Substitutions in a minibinder against the flagellar protein FliJ

A phenylalanine projected from a helix of the target, the flagellar FliJ protein from Chloroflexota, amid valines, leucines and a border of mostly charged residues. The starting design, an acidic minibinder of 94 residues, laid its second and third helices over this site. All structures and outcomes here were predicted by computer, and none was tested experimentally.

Target sequence: MPPKFPLQPVLDFRKVLVDRLEVELARLLSAGHRLRSRITANQAAQLNVLAELRALQSGLLNIEQIQRLQNGWQTLHDELQRLASEMRTLQNAVHEKRAELVAAAQRRDVVAKLGERHASSWQAELLRHEAAERDDIYIARAFNRRAV

Starting binder sequence: DSDELKELIAEAKKLKKKIKKYLDKNPDDPDDDDEEDALAYETAKDLVDELDEYIDELEDDDDDDDDDDDDELRYRLARIVKTAEDFLDYVDAQ

In silico complex, binder last:
């Protein structure tokens, strides 16, 4: 039964901090997936507008239809620029959170290694103590045989 | 329960004050080579910061839309309060 690691409260705090940072990173990554889907949907919508514009060239020209499609394309283009800016901001936040998580995990690991060394040192001392007790039992048995 | 949350926030504030007293009594000594003393000092600073962040978030949170997030914050504050208590027991035993 190993004794308690004296810095266990430090290790427990470091684990709690790493857990929080992992949750925060997962939330940022989920936001990235949703934003990617919005970008993909926007790009598909732009391709559909271009296909409709090509179809109008093969029929009777209608200025109002062409202007409506061009306005719709401009709206999609403006939205894509906003989504791209949001993605850049999110990618920077992901990068910074990953760096925070790596640093926190390294600090946790330093303390965890001290705990491993503490447990190993105490097990080595326990084994020496048990060996000494066995030797004392053997000496007492030898002494009792002579004491007759 | 909102009474349990109030008690938890009050305990967090108490522990923050105690850890600040520890920091005042044990200022960082750049000549100190003891790795355990450096880890203890660094941990005390980070504990104060974490307690502050949770207290501020829970006291300023009037948004009711994320009740599951509020339960997660209470759970995380309870874990930090527990580690702060254990930390103070550790430094008091030294």
């Amino acid at each position: 039964m190993p004794p308690k690691f004296p810095l266990q409260p430090v290790l427990d705090f470091r684990k709690v901090l790493v857990d929080r940072l992992e949750v925060e990173l997962a939330r940022l990554l989920s936001a990235g997936h949703r934003l990617r889907s919005r970008i993909t949907a926007n790009q598909a919508a732009q391709l559909n507008v271009l296909a409709e514009l090509r179809a109008l060239q093969s029929g009777l020209l209608n200025i109002e239809q062409i202007q409506r499609l061009q306005n719709g394309w401009q709206t999609l283009h403006d939205e894509l620029q906003r989504l791209a800016s949001e993605m850049r901001t999110l990618q920077n936040a992901v990068h910074e959170k990953r760096a925070e998580l790596v640093a926190a995990a390294q600090r946790r690991d330093v303390v965890a290694k001290l705990g491993e060394r503490h447990a190993s040192s105490w097990q080595a001392e326990l084994l020496r103590h048990e060996a000494a007790e066995r030797d004392d039992i053997y000496i007492a048995r030898a002494f009792n045989r002579r004491a007759v | 329960d909102s009474d349990e949350l109030k008690e938890l926030i009050a305990e967090a504030k108490k522990l923050k004050k105690k850890i600040k007293k520890y920091l005042d009594k044990n200022p960082d000594d750049p000549d100190d080579d003891d790795e355990e003393d450096a880890l203890a000092y660094e941990t005390a600073k980070d504990l104060v910061d974490e307690l502050d962040e949770y207290i501020d978030e829970l006291e300023d949170d009037d948004d009711d839309d994320d009740d599951d997030d509020d339960d997660e914050l209470r759970y995380r504050l309870a874990r930090i309060v527990k580690t702060a208590e254990d930390f103070l027991d550790y430094v008091d035993a030294q």

Each variant was built on the best design so far, called the parent, and compared with it. Substitutions always refer to the binder.

In the starting design, L47M seemed favorable to predicted binding. Leu47, on the second helix, had rested against the target's Phe13, and methionine kept that contact. Its longer, more flexible side chain may have fitted the aromatic ring better. This variant became the parent.

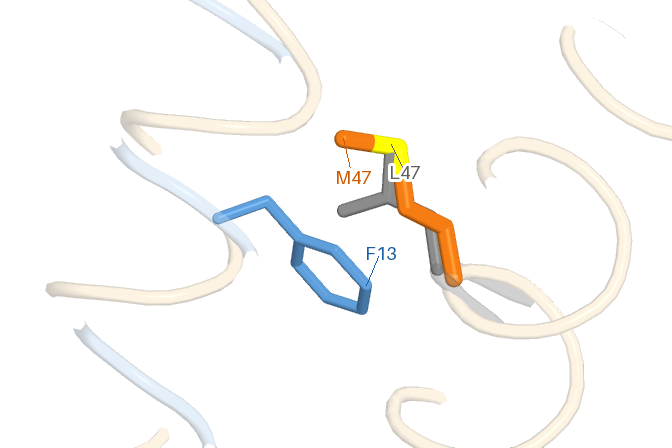
L47M beside target Phe13, with the old side chain gray, the new one orange and target residues blue. In every panel, a dashed line is a polar contact in that particular model; some don't hold up in repeat predictions, and the text doesn't count them.

When E42D was introduced, predicted binding was essentially unchanged. Glu42 had formed a salt bridge with target Arg107, whereas the shorter aspartate only grazed target Arg14. The binder's Glu35 and Leu39 also lost contact with target Leu114 and Val111, respectively. These losses apparently cost little, but with nothing gained, the parent stayed.

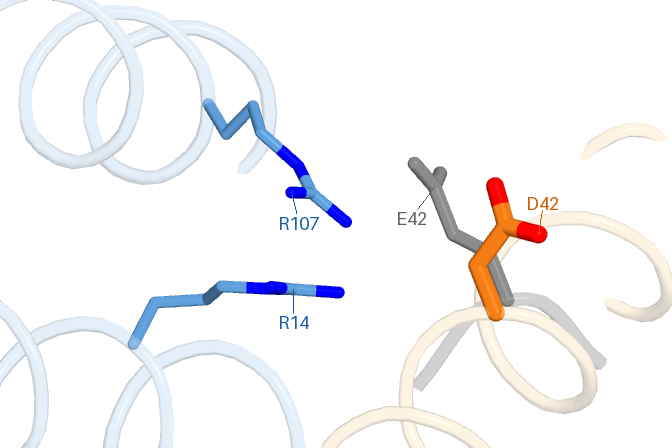
E42D with target Arg14 and Arg107.

After E36Y+T43A, the binder was predicted to hold the target more tightly than the parent did. Glu36 had touched only target Leu7, while tyrosine spread across Phe5, Pro6, Leu7 and Leu114, a nonpolar patch suited to a ring. Ala43 kept threonine's contact with target Val10 but gave up Phe13 and a hydrogen bond to Arg14. Between them, binder Leu39 gained target Leu7 and Val110. Either substitution could have supplied the benefit, and both were carried forward.

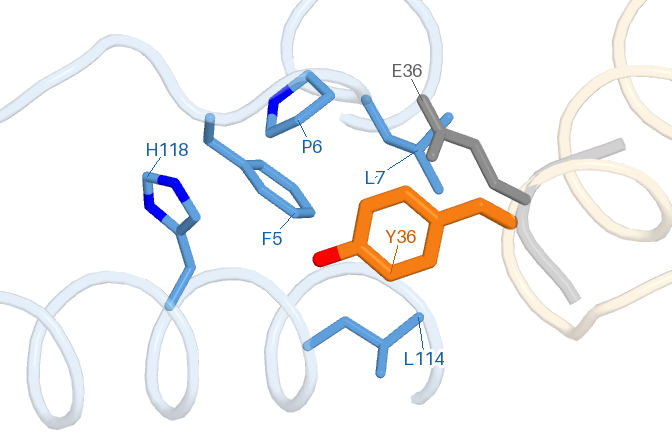
E36Y with target Phe5, Pro6, Leu7, Leu114 and His118.

Carrying R76I, the binder was expected to attach much less firmly. Arg76, on the third helix, had lain against target Arg20 despite their shared charge. Isoleucine barely reached the target's Phe13, Leu17 and Arg20, and the binder adopted a different pose. A short, branched side chain probably could not replace the long arginine. The parent was kept.

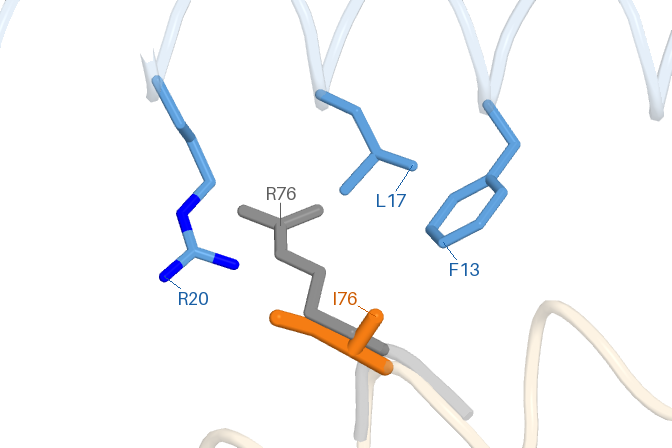
R76I with target Phe13, Leu17 and Arg20, the old binder laid onto the new pose.

The combination A43S+T83N+D92E appeared strongly unfavorable to predicted binding and was dropped. Ser43 still touched target Val10 and added a hydrogen bond to Arg14, but binder Asp46 lost its salt bridge to that arginine. Asn83 met target Asp12 and Phe13 as threonine had, and position 92 remained off the interface. More polar groups beside Val10 and Phe13 may have been costly to bury.

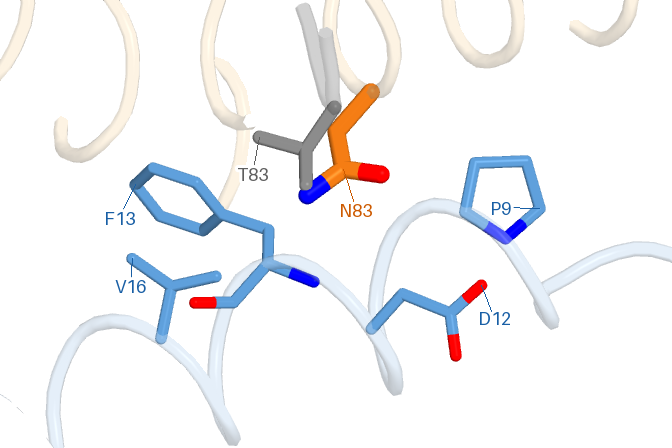
T83N with target Pro9, Asp12, Phe13 and Val16.

With P30A+Y54D+L73I introduced, modelled binding was greatly weakened, and the parent stood. Tyr54 had leaned on target Arg20, a contact that aspartate did not make. Neither loop position 30 nor helical position 73 touched the target steadily, before or after. The pose changed, perhaps through an effect on the binder's own fold, but the contacts did not identify the cause.

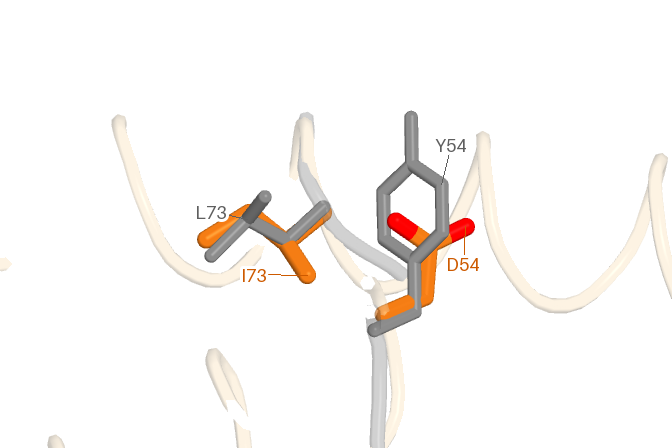
Y54D and L73I, the old binder laid onto the new pose, with no target residue near enough to draw.

After Y36E+T83V, the predicted hold was about as tight as the parent's, so neither was kept. Returning to glutamate shrank the contacts of position 36 to target Leu7 alone, while Val83 preserved threonine's contacts with target Asp12 and Phe13. Either the tyrosine mattered less than its broad footprint suggested, with Ala43 behind the earlier gain, or the nonpolar valine offset its loss.

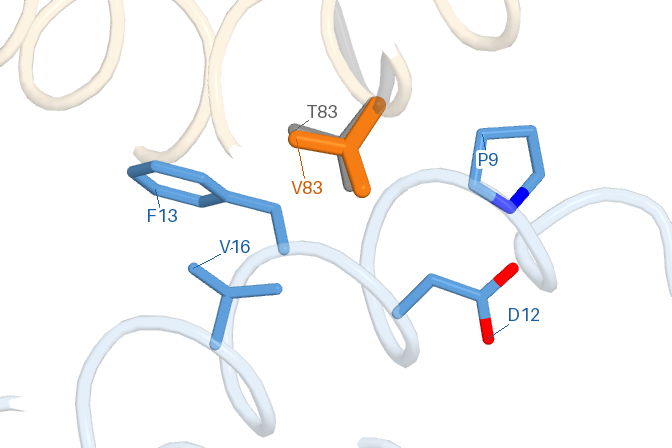
T83V with target Pro9, Asp12, Phe13 and Val16.

Bearing A43S+E50R+Y90W, the binder was predicted to attach far less firmly, and the variant was discarded. Glu50 had paired with target Arg20; arginine there touched Phe13 and Leu17 but set like charges together. Trp90 kept tyrosine's contact with target Pro6 and added a hydrogen bond to its backbone. Ser43 stayed on target Val10, and binder Asp46 again lost its bridge to Arg14, turning to Arg107. The charge reversal and the serine were both plausible causes.

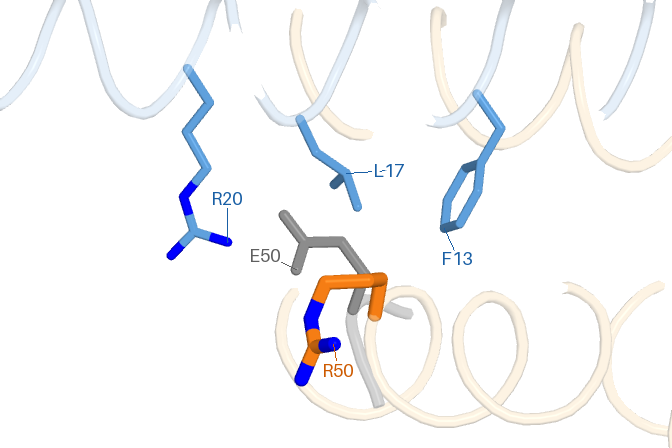
E50R with target Phe13, Leu17 and Arg20.

In the model, E35R+E42M+R79E seemed highly unfavorable to binding and was not retained. In the parent, Glu35 touched target Leu114, Glu42 bridged to Arg14 and Arg107, and Arg79 lay on Val16 while pairing with Asp19. The variant could not be placed reliably, so its contacts were unknown. Removing complementary charges from both helices may have been too much.

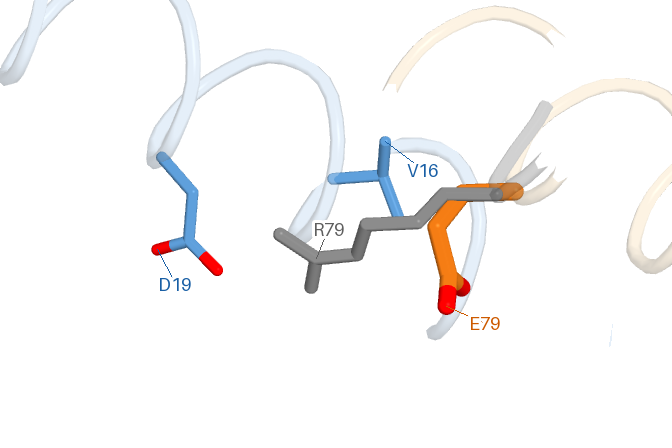
R79E with target Val16 and Asp19, the variant laid onto the earlier design's pose.

When E42W+A43L was introduced, predicted binding fell sharply, and the parent remained. No dependable pose emerged. Tryptophan could not reproduce the salt bridges of Glu42 to the target's arginines, and leucine added bulk where Ala43 sat against target Val10. Crowding between the facing helices was a reasonable guess.

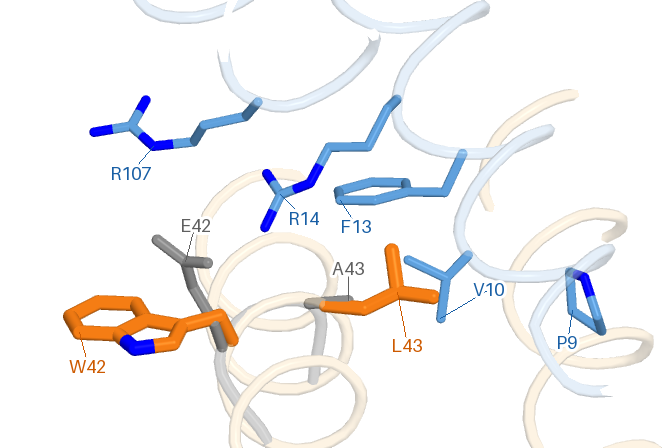
E42W and A43L with target Pro9, Val10, Phe13, Arg14 and Arg107, the variant laid onto the earlier design's pose.

After A40K+R79S+T83S, the binder was expected to hold on about as tightly as the parent, which was kept. Lys40 lay against target Leu7, which alanine had only brushed. Ser79 lost the salt bridge to target Asp19 and most contact with Val16, while Ser83 kept Phe13 but lost Asp12. The bridge was therefore dispensable in this setting, although the lysine may have compensated.

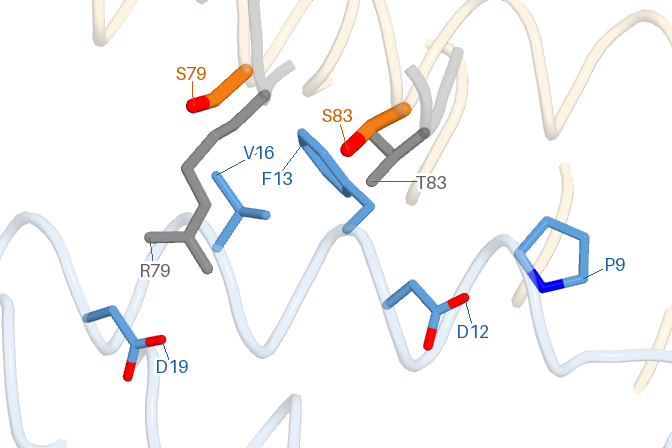
R79S and T83S with target Pro9, Asp12, Phe13, Val16 and Asp19.

Carrying Y36W+R79I+Y90F, the binder was predicted to attach much more weakly, and the variant was set aside. It enlarged the ring on the target's Phe5 to Leu7 loop, removed the partner of target Asp19, and stripped the hydroxyl from the ring beside target Pro6. Without a trustworthy pose, the cause remained open, though the preceding variant argued against blaming the lost salt bridge alone.

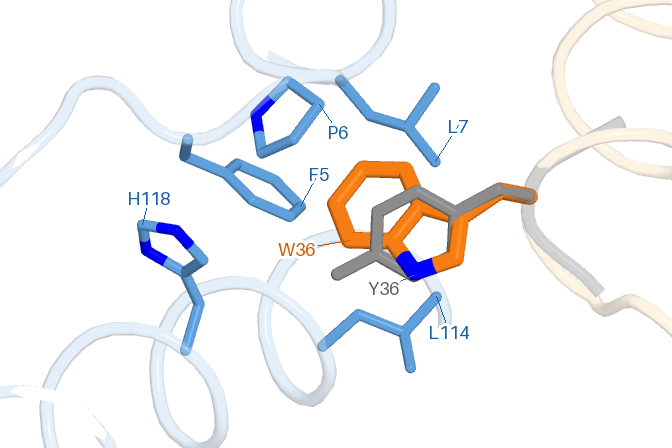
Y36W with target Phe5, Pro6, Leu7, Leu114 and His118, the variant laid onto the earlier design's pose.

The pair E72D+R76A appeared unfavorable to predicted binding and was rejected. Asp72 maintained glutamate's salt bridge with target Arg27, but Ala76 lost contact with Arg20, and binder Ile80 came away from target Phe13 and Val16. Together with R76I, this suggested that the long Arg76 helped seat the third helix.

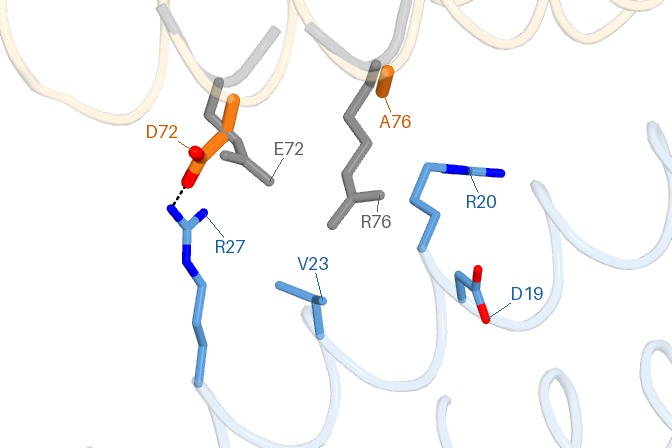
E72D and R76A with target Asp19, Arg20, Val23 and Arg27.

Introducing L73T left computed binding essentially unchanged, and the parent stayed. Neither residue touched the target steadily, which probably explained the tolerance. Elsewhere, binder Glu50 gained contact with target Phe13 and binder Tyr54 slipped off Arg20.

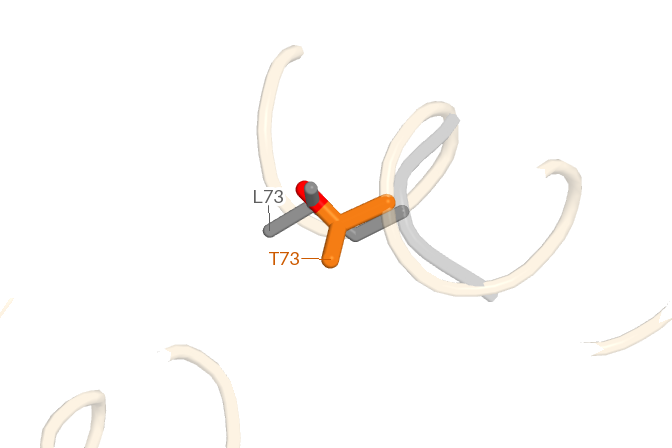
L73T, with no target residue near enough to draw.

After D69E, the predicted grip matched the parent's closely, and the substitution was not adopted. Asp69 had bridged to target Arg27 in the starting design but had no stable partner in this parent. Glutamate kept the charge and found none either.

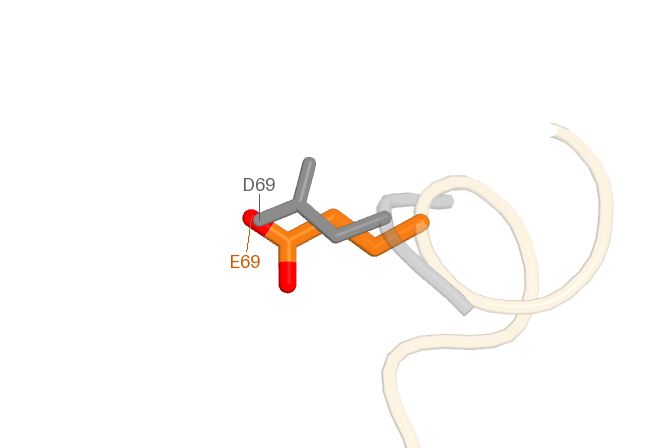
D69E, with no target residue near enough to draw.

With D86W+Y90Q, the binder was expected to attach far less firmly, so the parent stood. Asp86 had touched target Pro9 while lying near the like-charged Asp12, and Tyr90 had covered Pro6. The variant had no reliable pose. Any relief of repulsion may have been outweighed by tryptophan's bulk or the loss of a ring against proline.

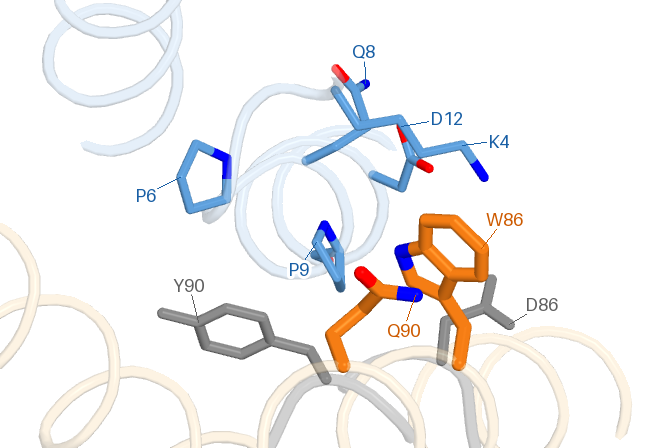
D86W and Y90Q with target Lys4, Pro6, Gln8, Pro9 and Asp12.

The set E42S+D46Y+Y54V seemed very unfavorable to modelled binding and was not kept. It removed the acids that paired with target Arg14 and Arg107, put a large ring where Asp46 had met target Phe13, and shortened the side chain on target Arg20. No credible pose was found, possibly because this basic flank had lost its countercharges.

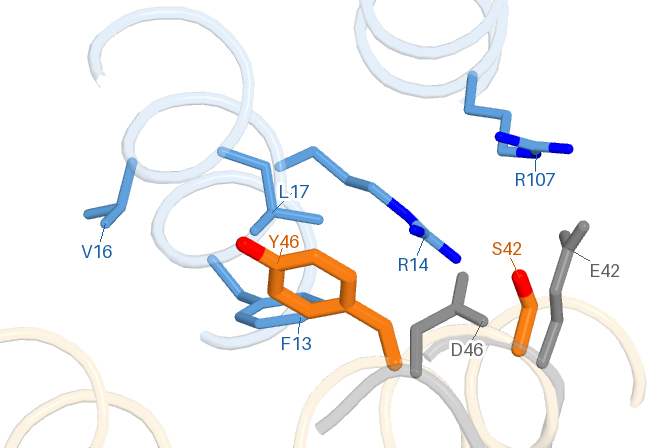
E42S and D46Y with target Phe13, Arg14, Val16, Leu17 and Arg107, the variant laid onto the earlier design's pose.

When E53R+Y54D+D86G was introduced, predicted binding improved. Glu53 had lacked a steady partner, whereas arginine formed a salt bridge with target Glu24 and lay along Arg20 despite their like charges. Asp54 gave up tyrosine's contact with Arg20. Gly86 scarcely touched target Pro9 but removed an acid from beside Asp12, and binder Glu35 gained a bridge to target Arg117. The new pairings and reduced repulsion could each have helped. Y54D had also appeared in a much poorer variant, so its effect could not be judged alone. All three substitutions were kept.

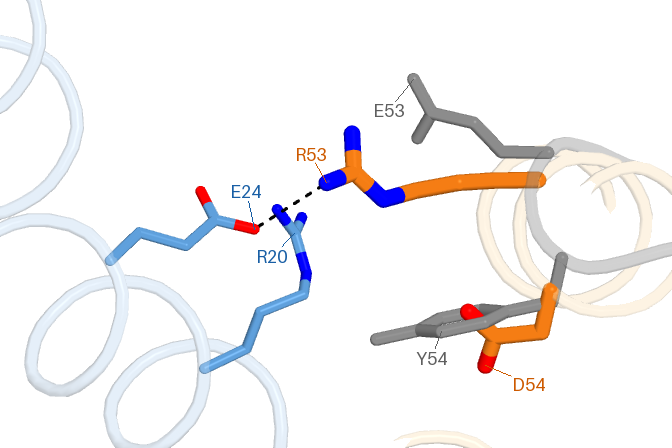
E53R and Y54D with target Arg20 and Glu24.

This variant was the best overall, predicted to bind far better than the starting design through a confidently modelled interface. It carried E36Y+T43A+L47M+E53R+Y54D+D86G.

Final binder sequence: DSDELKELIAEAKKLKKKIKKYLDKNPDDPDDDDEYDALAYEAAKDMVDELDRDIDELEDDDDDDDDDDDDELRYRLARIVKTAEGFLDYVDAQ

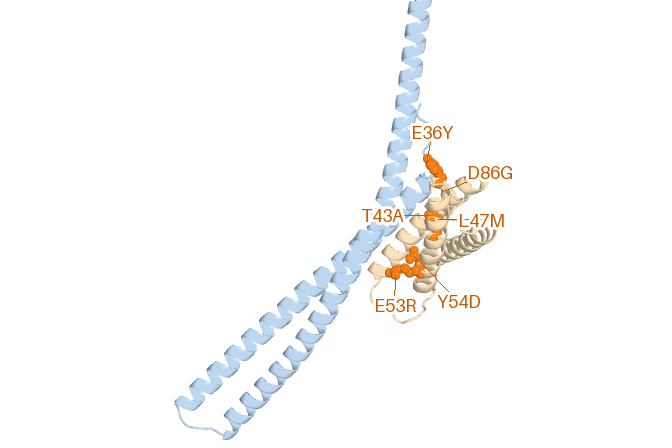
The final complex, with the target pale blue, the binder pale orange and side chains that differ from the start as orange spheres.

The predictions favored a nonpolar center around target Phe13, with binder Met47 and Ile80 against the ring and small Ala43 beside Phe87 on target Val10. Only the methionine's benefit was isolated. Binder Tyr36, Leu39 and Tyr90 covered the target's Phe5 to Leu7 loop and nearby nonpolar residues, although the need for a ring at 36 remained uncertain.

Around this center, the favored designs matched charges: acids at binder positions 42, 46, 50 and 72 faced target Arg107, Arg14, Arg20 and Arg27, respectively, and binder Arg53 reached target Glu24. A long arginine at 76 was preferred to isoleucine and apparently to alanine, while positions 69, 73, 79 and 83 allowed some variation. The predictions argued against combinations that stripped the acids from 42, 46 or 50, placed serine or leucine at 43, or brought tryptophan into the interface.